An arginine on one of the target's helices, positively charged at its tip but with a stem that rings can pack against, marked the site studied here. The target was a bacterial type II toxin-antitoxin mRNA interferase toxin of the RelE/StbE family, and the binder was a nanobody. All structures and binding effects described here were calculated, not measured.

Target sequence: MEIVKTKSFVKDYRKLPDEIKRRTVKALRLFAENPHHPSLHTKKTKGEVLEGYGNVFEGRITRDYRFLFLVRRDTCFLLRCDKHDVFFK

Starting nanobody: QVQLVESGGGLVQAGGSLKVSCAASGRGFRFFIMAWFRQAPGKEREFVSGIDFFDTINYADSVKGRFTISRDNTKNTVSLQMDSLKPEDTAVYYCAAAREYTSEPPLESKYDYWGQGTQVTVSS

Modelled complex:
């Protein structure tokens, strides 16, 4: 499965604290090996979390941080990464 | 599981340019920090430049403004364009990869995988 970073994902990543950047890289490496790795708690989001996108999924970076992605034709697009409450108030 | 192979080394006159490339194989490396180190005869290996998947770049002070690191994720390669070369740039250039994020990319101990090196020789 190809993994593509979006501009919005990179922008979010650059704002993260260093420890969260470390956990994000670890989470993405696990995700690339196995998207269903138990520690990622990968699941489909409810409703339209990001405007104009259906089938958005979330993965766990830490207790308080998530990354959002979607999959099209065997390509994973990394969309966002931030605190859980930014996405799921 | 991750293999790194350097290429593009050679002999060049001072003031000239040379590009070295590193081909990476294996799974999961795309999120690694990729770096170039070099070792001159009789000297310790030193950091030259590094880049991560998110395009965060670092250069050693001795090469800033002369060397440019780049990454091609479609070819799984990292390249180092070396301009305005000096005899003191003569060294074996090593490609390296770090599995984990570090805020200190120049630290050699952070790198888990290493290539065999490619010789760069700058004649005066």
């Amino acid at each position: 499965m190809e993994i593509v970073k979006t501009k919005s994902f990179v922008k979010d990543y650059r704002k993260l604290p260093d420890e969260i950047k470390r956990r994000t890289v670890k989470a993405l490496r696990l995700f690339a090996e196995n998207p269903h790795h138990p520690s990622l708690h990968t699941k489909k989001t409810k409703g339209e979390v990001l405007e104009g996108y259906g089938n958005v999924f979330e993965g766990r970076i830490t207790r308080d941080y998530r990354f959002l992605f979607l999959v099209r034709r065997d390509t994973c697009f990394l969309l966002r990464c931030d605190k859980h409450d930014v996405f799921f108030k | 599981q991750v293999q790194l192979v350097e290429s593009g080394g050679g002999l060049v006159q001072a003031g000239g340019s040379l590009k070295v490339s590193c081909a990476a194989s294996g799974r999961g490396f795309r999120f690694f920090i990729m770096a170039w180190f070099r070792q001159a005869p009789g000297k310790e290996r030193e950091f030259v430049s590094g880049i991560d998947f998110f395009d965060t770049i670092n250069y050693a002070d001795s090469v800033k403004g002369r060397f440019t690191i780049s990454r091609d994720n479609t070819k799984n390669t990292v390249s180092l364009q070396m301009d305005s070369l000096k005899p003191e740039d003569t060294a074996v250039y090593y490609c390296a990869a770090a599995r984990e994020y570090t805020s200190e990319p120049p630290l050699e101990s952070k790198y888990d995988y290493w290539g065999q090196g490619t010789q760069v020789t700058v004649s005066s």

Numbering runs sequentially along each chain. That arginine, the target's Arg29, initially met the binder's Phe31 and Phe32 in CDR1, the first binding loop. CDR2 reached the target's Lys5, Phe9 and Tyr13, and CDR3 reached Asp18, Lys21 and Arg22. Each candidate carried mutations in the binder and was compared with the parent, the best design up to then.

## Candidate 1

R99K, in CDR3, was predicted to be beneficial and was kept. Arg99 had placed its positive charge near the target's Arg29, whereas Lys99 made a backbone hydrogen bond to it. Lysine is also positive, so its smaller head may simply have fitted more easily.

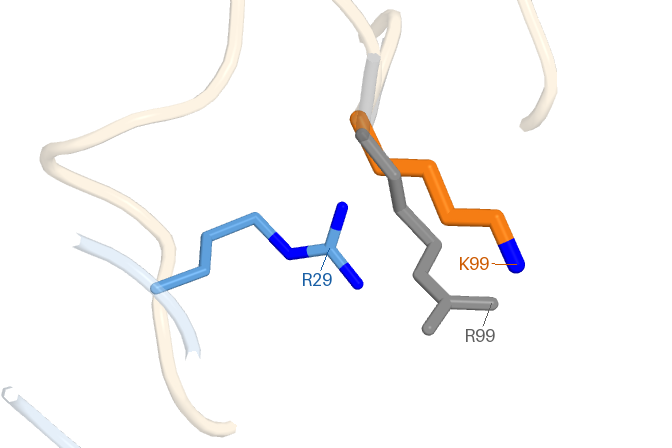
R99K beside the target's Arg29, with the old side chain gray, the new one orange and target residues blue. Dashes in these pictures mark polar contacts in a single prediction; the text follows the consensus of the predictions, so the two can differ.

## Candidate 2

S103P, in CDR3, outperformed the parent in silico and was carried forward. Serine and proline both only grazed the target's Asp18, so contacts did not explain the gain. Proline restricts the backbone and may have steadied the loop.

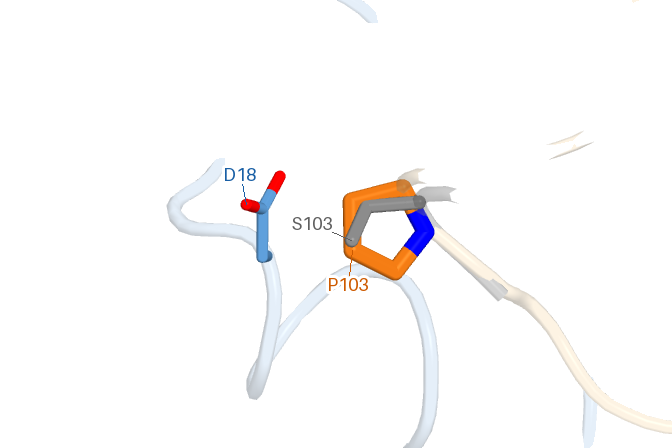
S103P near the target's Asp18.

## Candidate 3

G28D, in CDR1, was expected to reduce affinity and was dropped. Gly28 had brushed the target's Arg29; aspartate brushed Ala32 instead. The binder's Arg30 gained a hydrogen bond to the backbone of target Met1, but its Arg27 came near target Arg29, a possible source of repulsion.

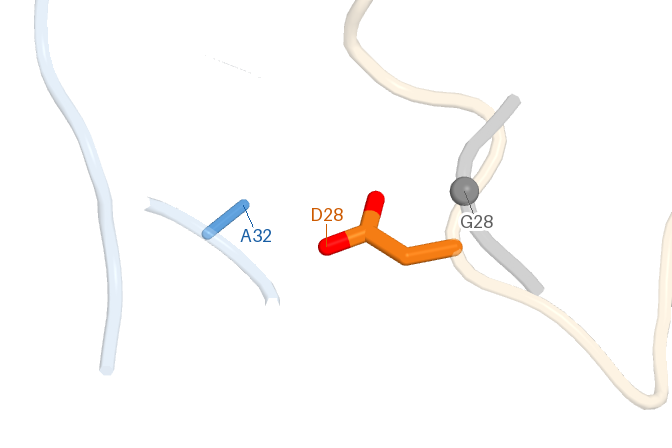
G28D near the target's Ala32.

## Candidate 4

F53Y with F54S, in CDR2, underperformed badly in silico and was discarded. Phe53 had lain against the target's Lys5, and Phe54 against Phe9, Tyr13 and Leu28. The variant could not be placed reliably. Serine would leave that hydrophobic patch uncovered, although the two mutations were not separated.

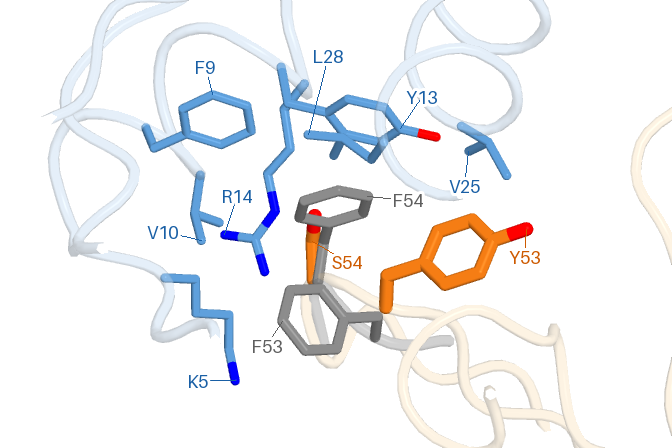
F53Y and F54S laid onto the parent's pose, with target residues including Lys5, Phe9 and Tyr13.

## Candidate 5

D55Y, in CDR2, was predicted to be strongly deleterious, so the parent stayed. Asp55 had formed a salt bridge with the target's Lys5, which neutral, bulky tyrosine cannot do. No convincing binding mode remained, suggesting that the charge pair helped position the loop.

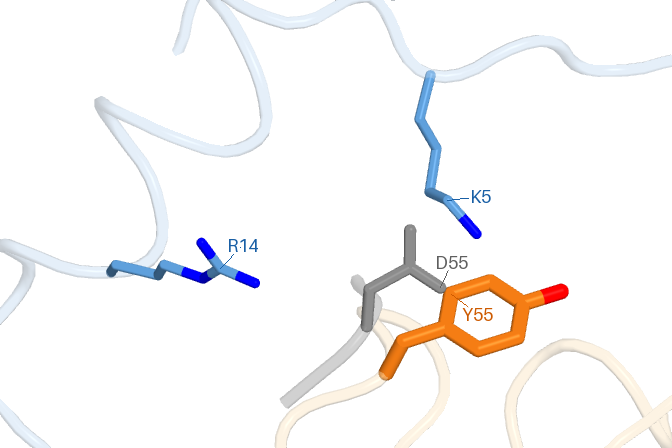
D55Y with the target's Lys5 and Arg14.

## Candidate 6

R30K in CDR1 with F53W in CDR2 underperformed in silico and was set aside. Lys30 traded arginine's packing on the target's Ile3 for a hydrogen bond to that residue's backbone. Trp53 kept the contacts with target Lys5 and also reached Leu78. These contacts offered no clear cause for the loss.

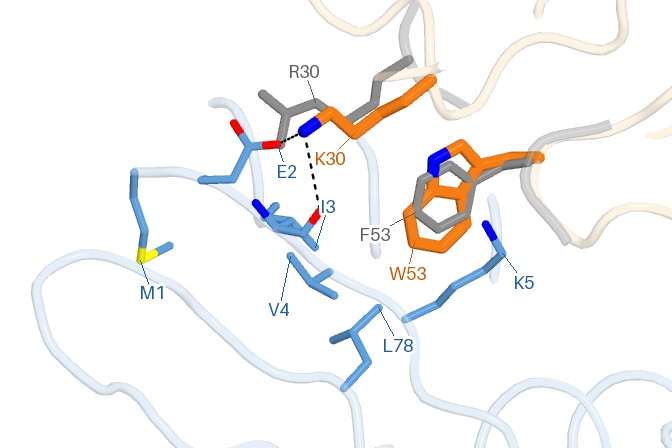
R30K and F53W with target residues including Ile3, Lys5 and Leu78.

## Candidate 7

F31Q and F32Y, in CDR1, were together expected to reduce affinity sharply and were rejected. Phe31 had covered the target's Ile3, Leu28 and Arg29, while Phe32 leaned on Arg29. The variant had no dependable pose, perhaps because more polar side chains suited this largely nonpolar surface poorly.

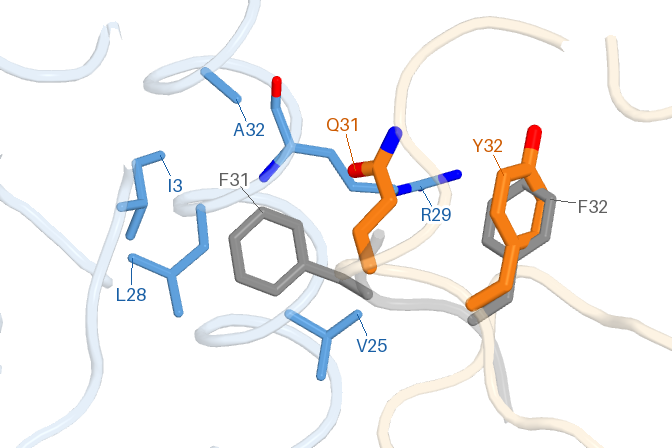
F31Q and F32Y laid onto the parent's pose, with target residues including Ile3, Leu28 and Arg29.

## Candidate 8

P106D with S109E, in CDR3, was expected to enhance affinity, and this candidate became the parent. Neither position touched the target consistently, before or after. Added negative charge might complement a site rich in lysine and arginine, but no direct contact supported that inference.

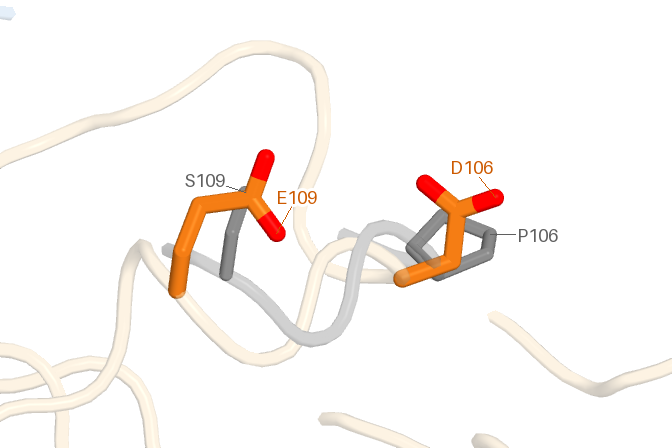
P106D and S109E, with no target residue close enough to draw.

## Candidate 9

A98L, at the base of CDR3, was predicted to be neutral and was not kept. Neither side chain engaged the target steadily. The binder's Glu100 gained a salt bridge with target Arg29 while its Lys99 came near the same positive charge, effects that may have cancelled.

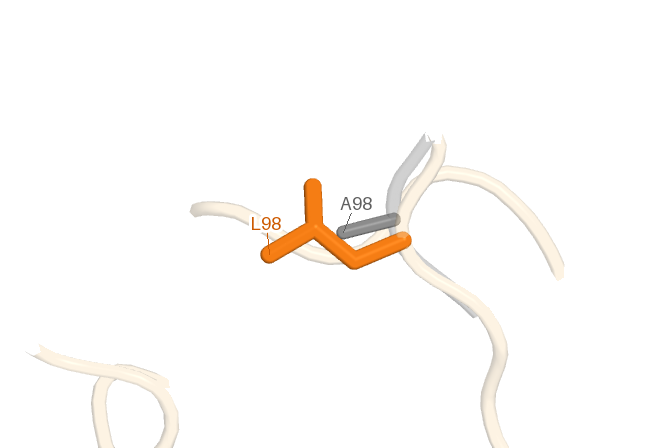
A98L, with no target residue close enough to draw.

## Candidate 10

K99R, restoring the original CDR3 residue, underperformed in silico, and lysine stayed. The backbone hydrogen bond to the target's Arg29 survived, so that bond alone could not explain lysine's advantage. The binder's Phe32 lost its packing on Arg29, possibly disturbed by the larger side chain.

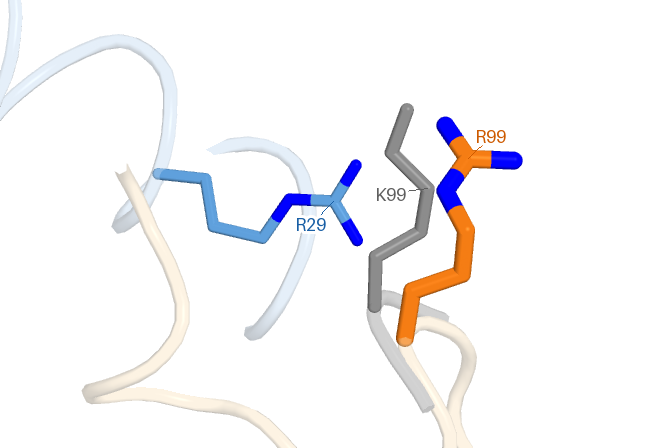
K99R beside the target's Arg29.

## Candidate 11

R30S in CDR1 with K99E in CDR3 was predicted to be deleterious and was dropped. Glu99 kept the backbone hydrogen bond and added a salt bridge to the target's Arg29. However, Ser30 gave up the packing on target Ile3, and the binder's Phe32 came off Arg29. Those losses may have outweighed the new charge pair.

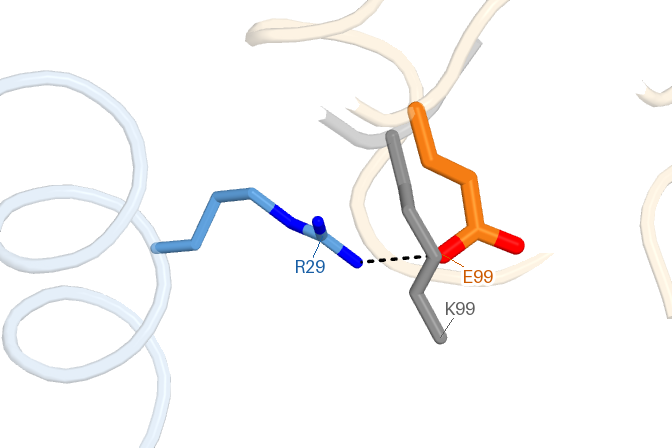
K99E beside the target's Arg29.

## Candidate 12

R30G in CDR1 and F53L in CDR2 were expected to reduce affinity greatly and were discarded. Gly30 exchanged packing on the target's Ile3 for a backbone hydrogen bond to Lys5. Leu53 kept its own backbone bond to Lys5 but packed on Val25 instead. The binder's Phe31 and Phe54 gained contacts, yet its Asp55 lost the salt bridge to Lys5, plausibly a costly loss.

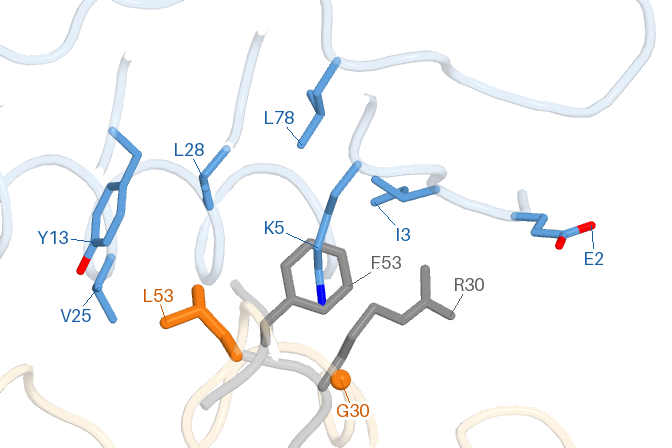
R30G and F53L with target residues including Ile3, Lys5 and Val25.

## Candidate 13

F31M in CDR1 with K99D in CDR3 outperformed the parent in silico and replaced it. Met31 made no lasting contact, and the binder's Phe29 took over Phe31's place on the target's Ile3, Leu28 and Arg29. Binder Arg30 and Phe32 left Ile3 and Arg29, respectively. Asp99 packed against Arg29 in place of lysine's backbone bond. Either the rearranged loop or the more compatible charge could have helped.

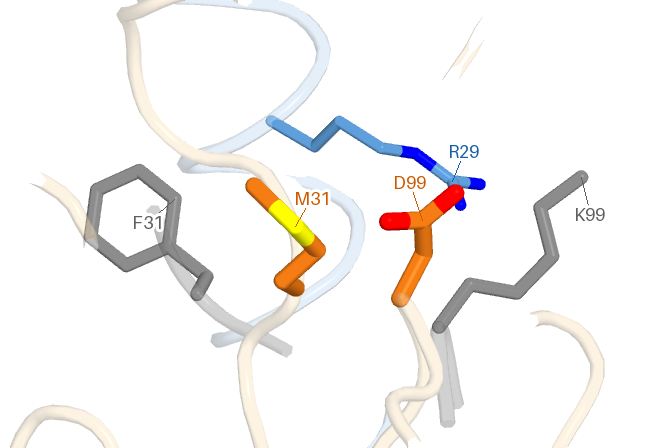
F31M and K99D with the target's Arg29, the old binder laid onto the new pose.

## Candidate 14

F29L in CDR1 with D55R in CDR2 was predicted to be highly deleterious and was rejected. The binder's Phe29 had spanned target Ile3, Val25, Leu28 and Arg29, and Asp55 had paired with Lys5. No reliable complex emerged. Leucine offers less surface and arginine would repel Lys5, so either could have been responsible.

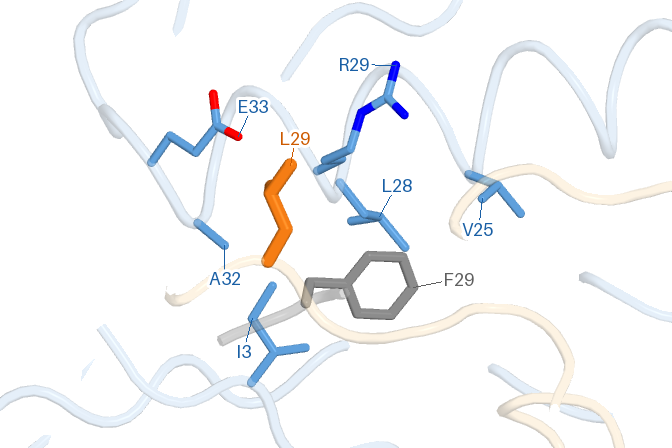
F29L laid onto the parent's pose, with target residues including Ile3, Val25, Leu28 and Arg29.

## Candidate 15

Y101D and P103H, in CDR3, underperformed by a wide margin in silico and were not retained. Tyr101 had hydrogen-bonded to the target's Asp18 and Arg22 and lain against Lys21 and Val25; Pro103 had been peripheral. The variant's pose was uncertain. Aspartate lacks the ring and could repel Asp18, though histidine may have contributed too.

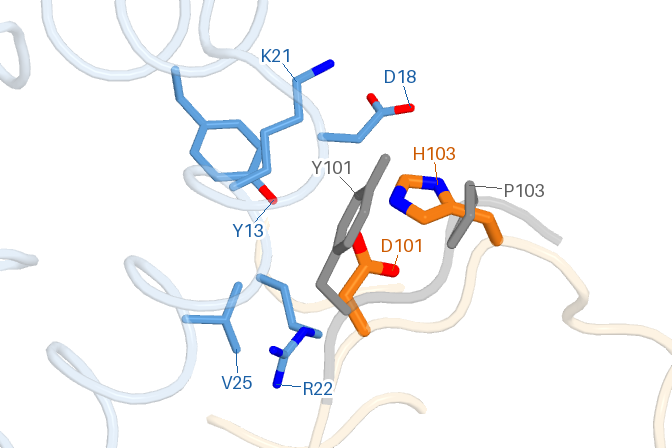
Y101D and P103H with target residues including Asp18, Lys21 and Arg22.

## Candidate 16

F54H, in CDR2, was expected to reduce affinity severely, leaving the parent in place. Phe54 had nestled among the target's Lys5, Phe9, Val10, Tyr13, Leu28 and Leu78, with a backbone hydrogen bond to Arg14. Histidine gave no trustworthy pose, suggesting that this pocket needed hydrophobicity and that a smaller, polar ring would not do.

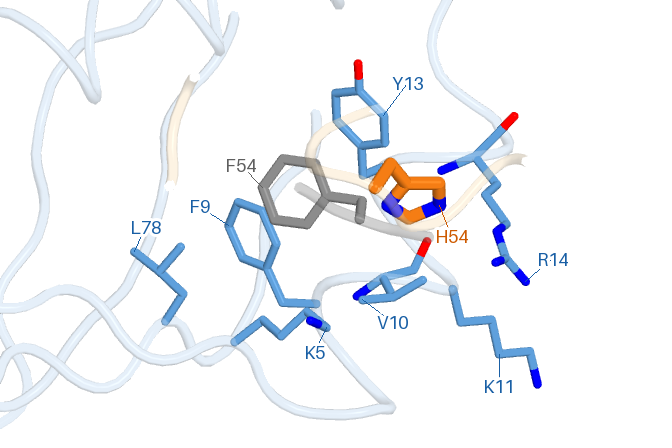
F54H laid onto the parent's pose, with target residues including Phe9, Val10 and Tyr13.

## Candidate 17

F32H in CDR1 with N58H just beyond the CDR2 tip was predicted to be strongly deleterious and was dropped. His32 rested on the target's Val25 as phenylalanine had, and position 58 still made no stable contact. The contacts left the loss unexplained, although a polar ring may suit valine poorly.

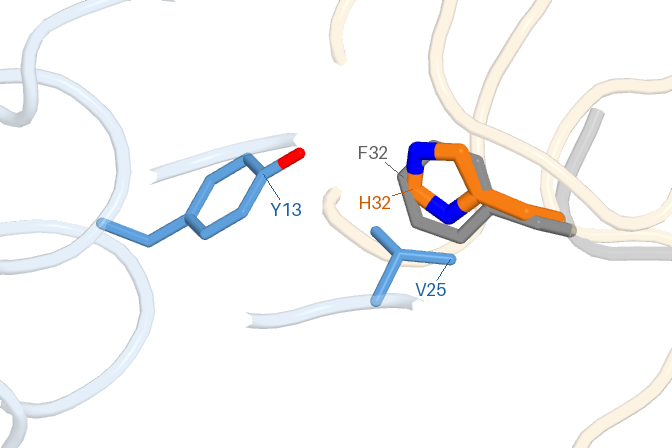
F32H with the target's Tyr13 and Val25.

## Candidate 18

A98L with D99K, in CDR3, underperformed in silico and was not adopted. Leu98 stayed clear of the target, while Lys99 kept the packing on target Arg29 and added a backbone hydrogen bond. The pose shifted, and the binder's Met31 replaced its Phe29 on target Ile3 and Leu28. A98L had been neutral in an earlier parent, which pointed tentatively to the lysine.

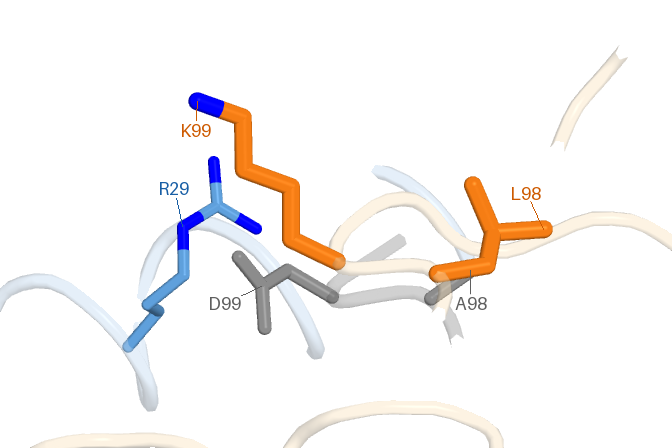
A98L and D99K with the target's Arg29.

## What the predictions favor

Candidate 13 was the best overall, carrying F31M, R99D, S103P, P106D and S109E relative to the start. It far outperformed the starting nanobody in silico, with a confidently modelled interface.

Final sequence: QVQLVESGGGLVQAGGSLKVSCAASGRGFRMFIMAWFRQAPGKEREFVSGIDFFDTINYADSVKGRFTISRDNTKNTVSLQMDSLKPEDTAVYYCAAADEYTPEPDLEEKYDYWGQGTQVTVSS

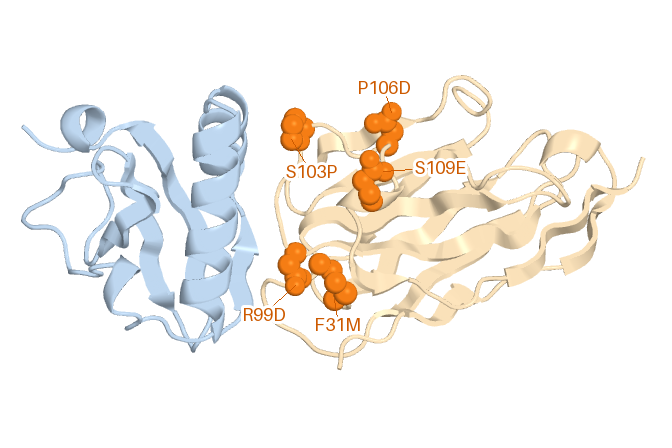
The final complex, with the target pale blue, the binder pale orange and side chains that differ from the start as orange spheres.

The predictions favored hydrophobic rings on the target's nonpolar surface: binder Phe54 in the pocket around Phe9 and Tyr13, Phe53 against Ile3 and Lys5, Phe29 across Ile3 and Leu28, and Phe32 on Val25. They also favored binder Asp55 opposite target Lys5, and Tyr101 packing along the helix while bonding to Asp18. Support was clearest for Phe54 and Asp55, which were each mutated alone.

Beside the target's Arg29, the predictions preferred lysine to arginine at binder position 99, and aspartate when accompanied by Met31. In CDR3 they favored Pro103 and the acidic pair at 106 and 109, despite little or no direct contact. They argued against making the interface rings smaller or more polar, removing the acid facing Lys5, or accepting a new polar contact at the cost of established packing.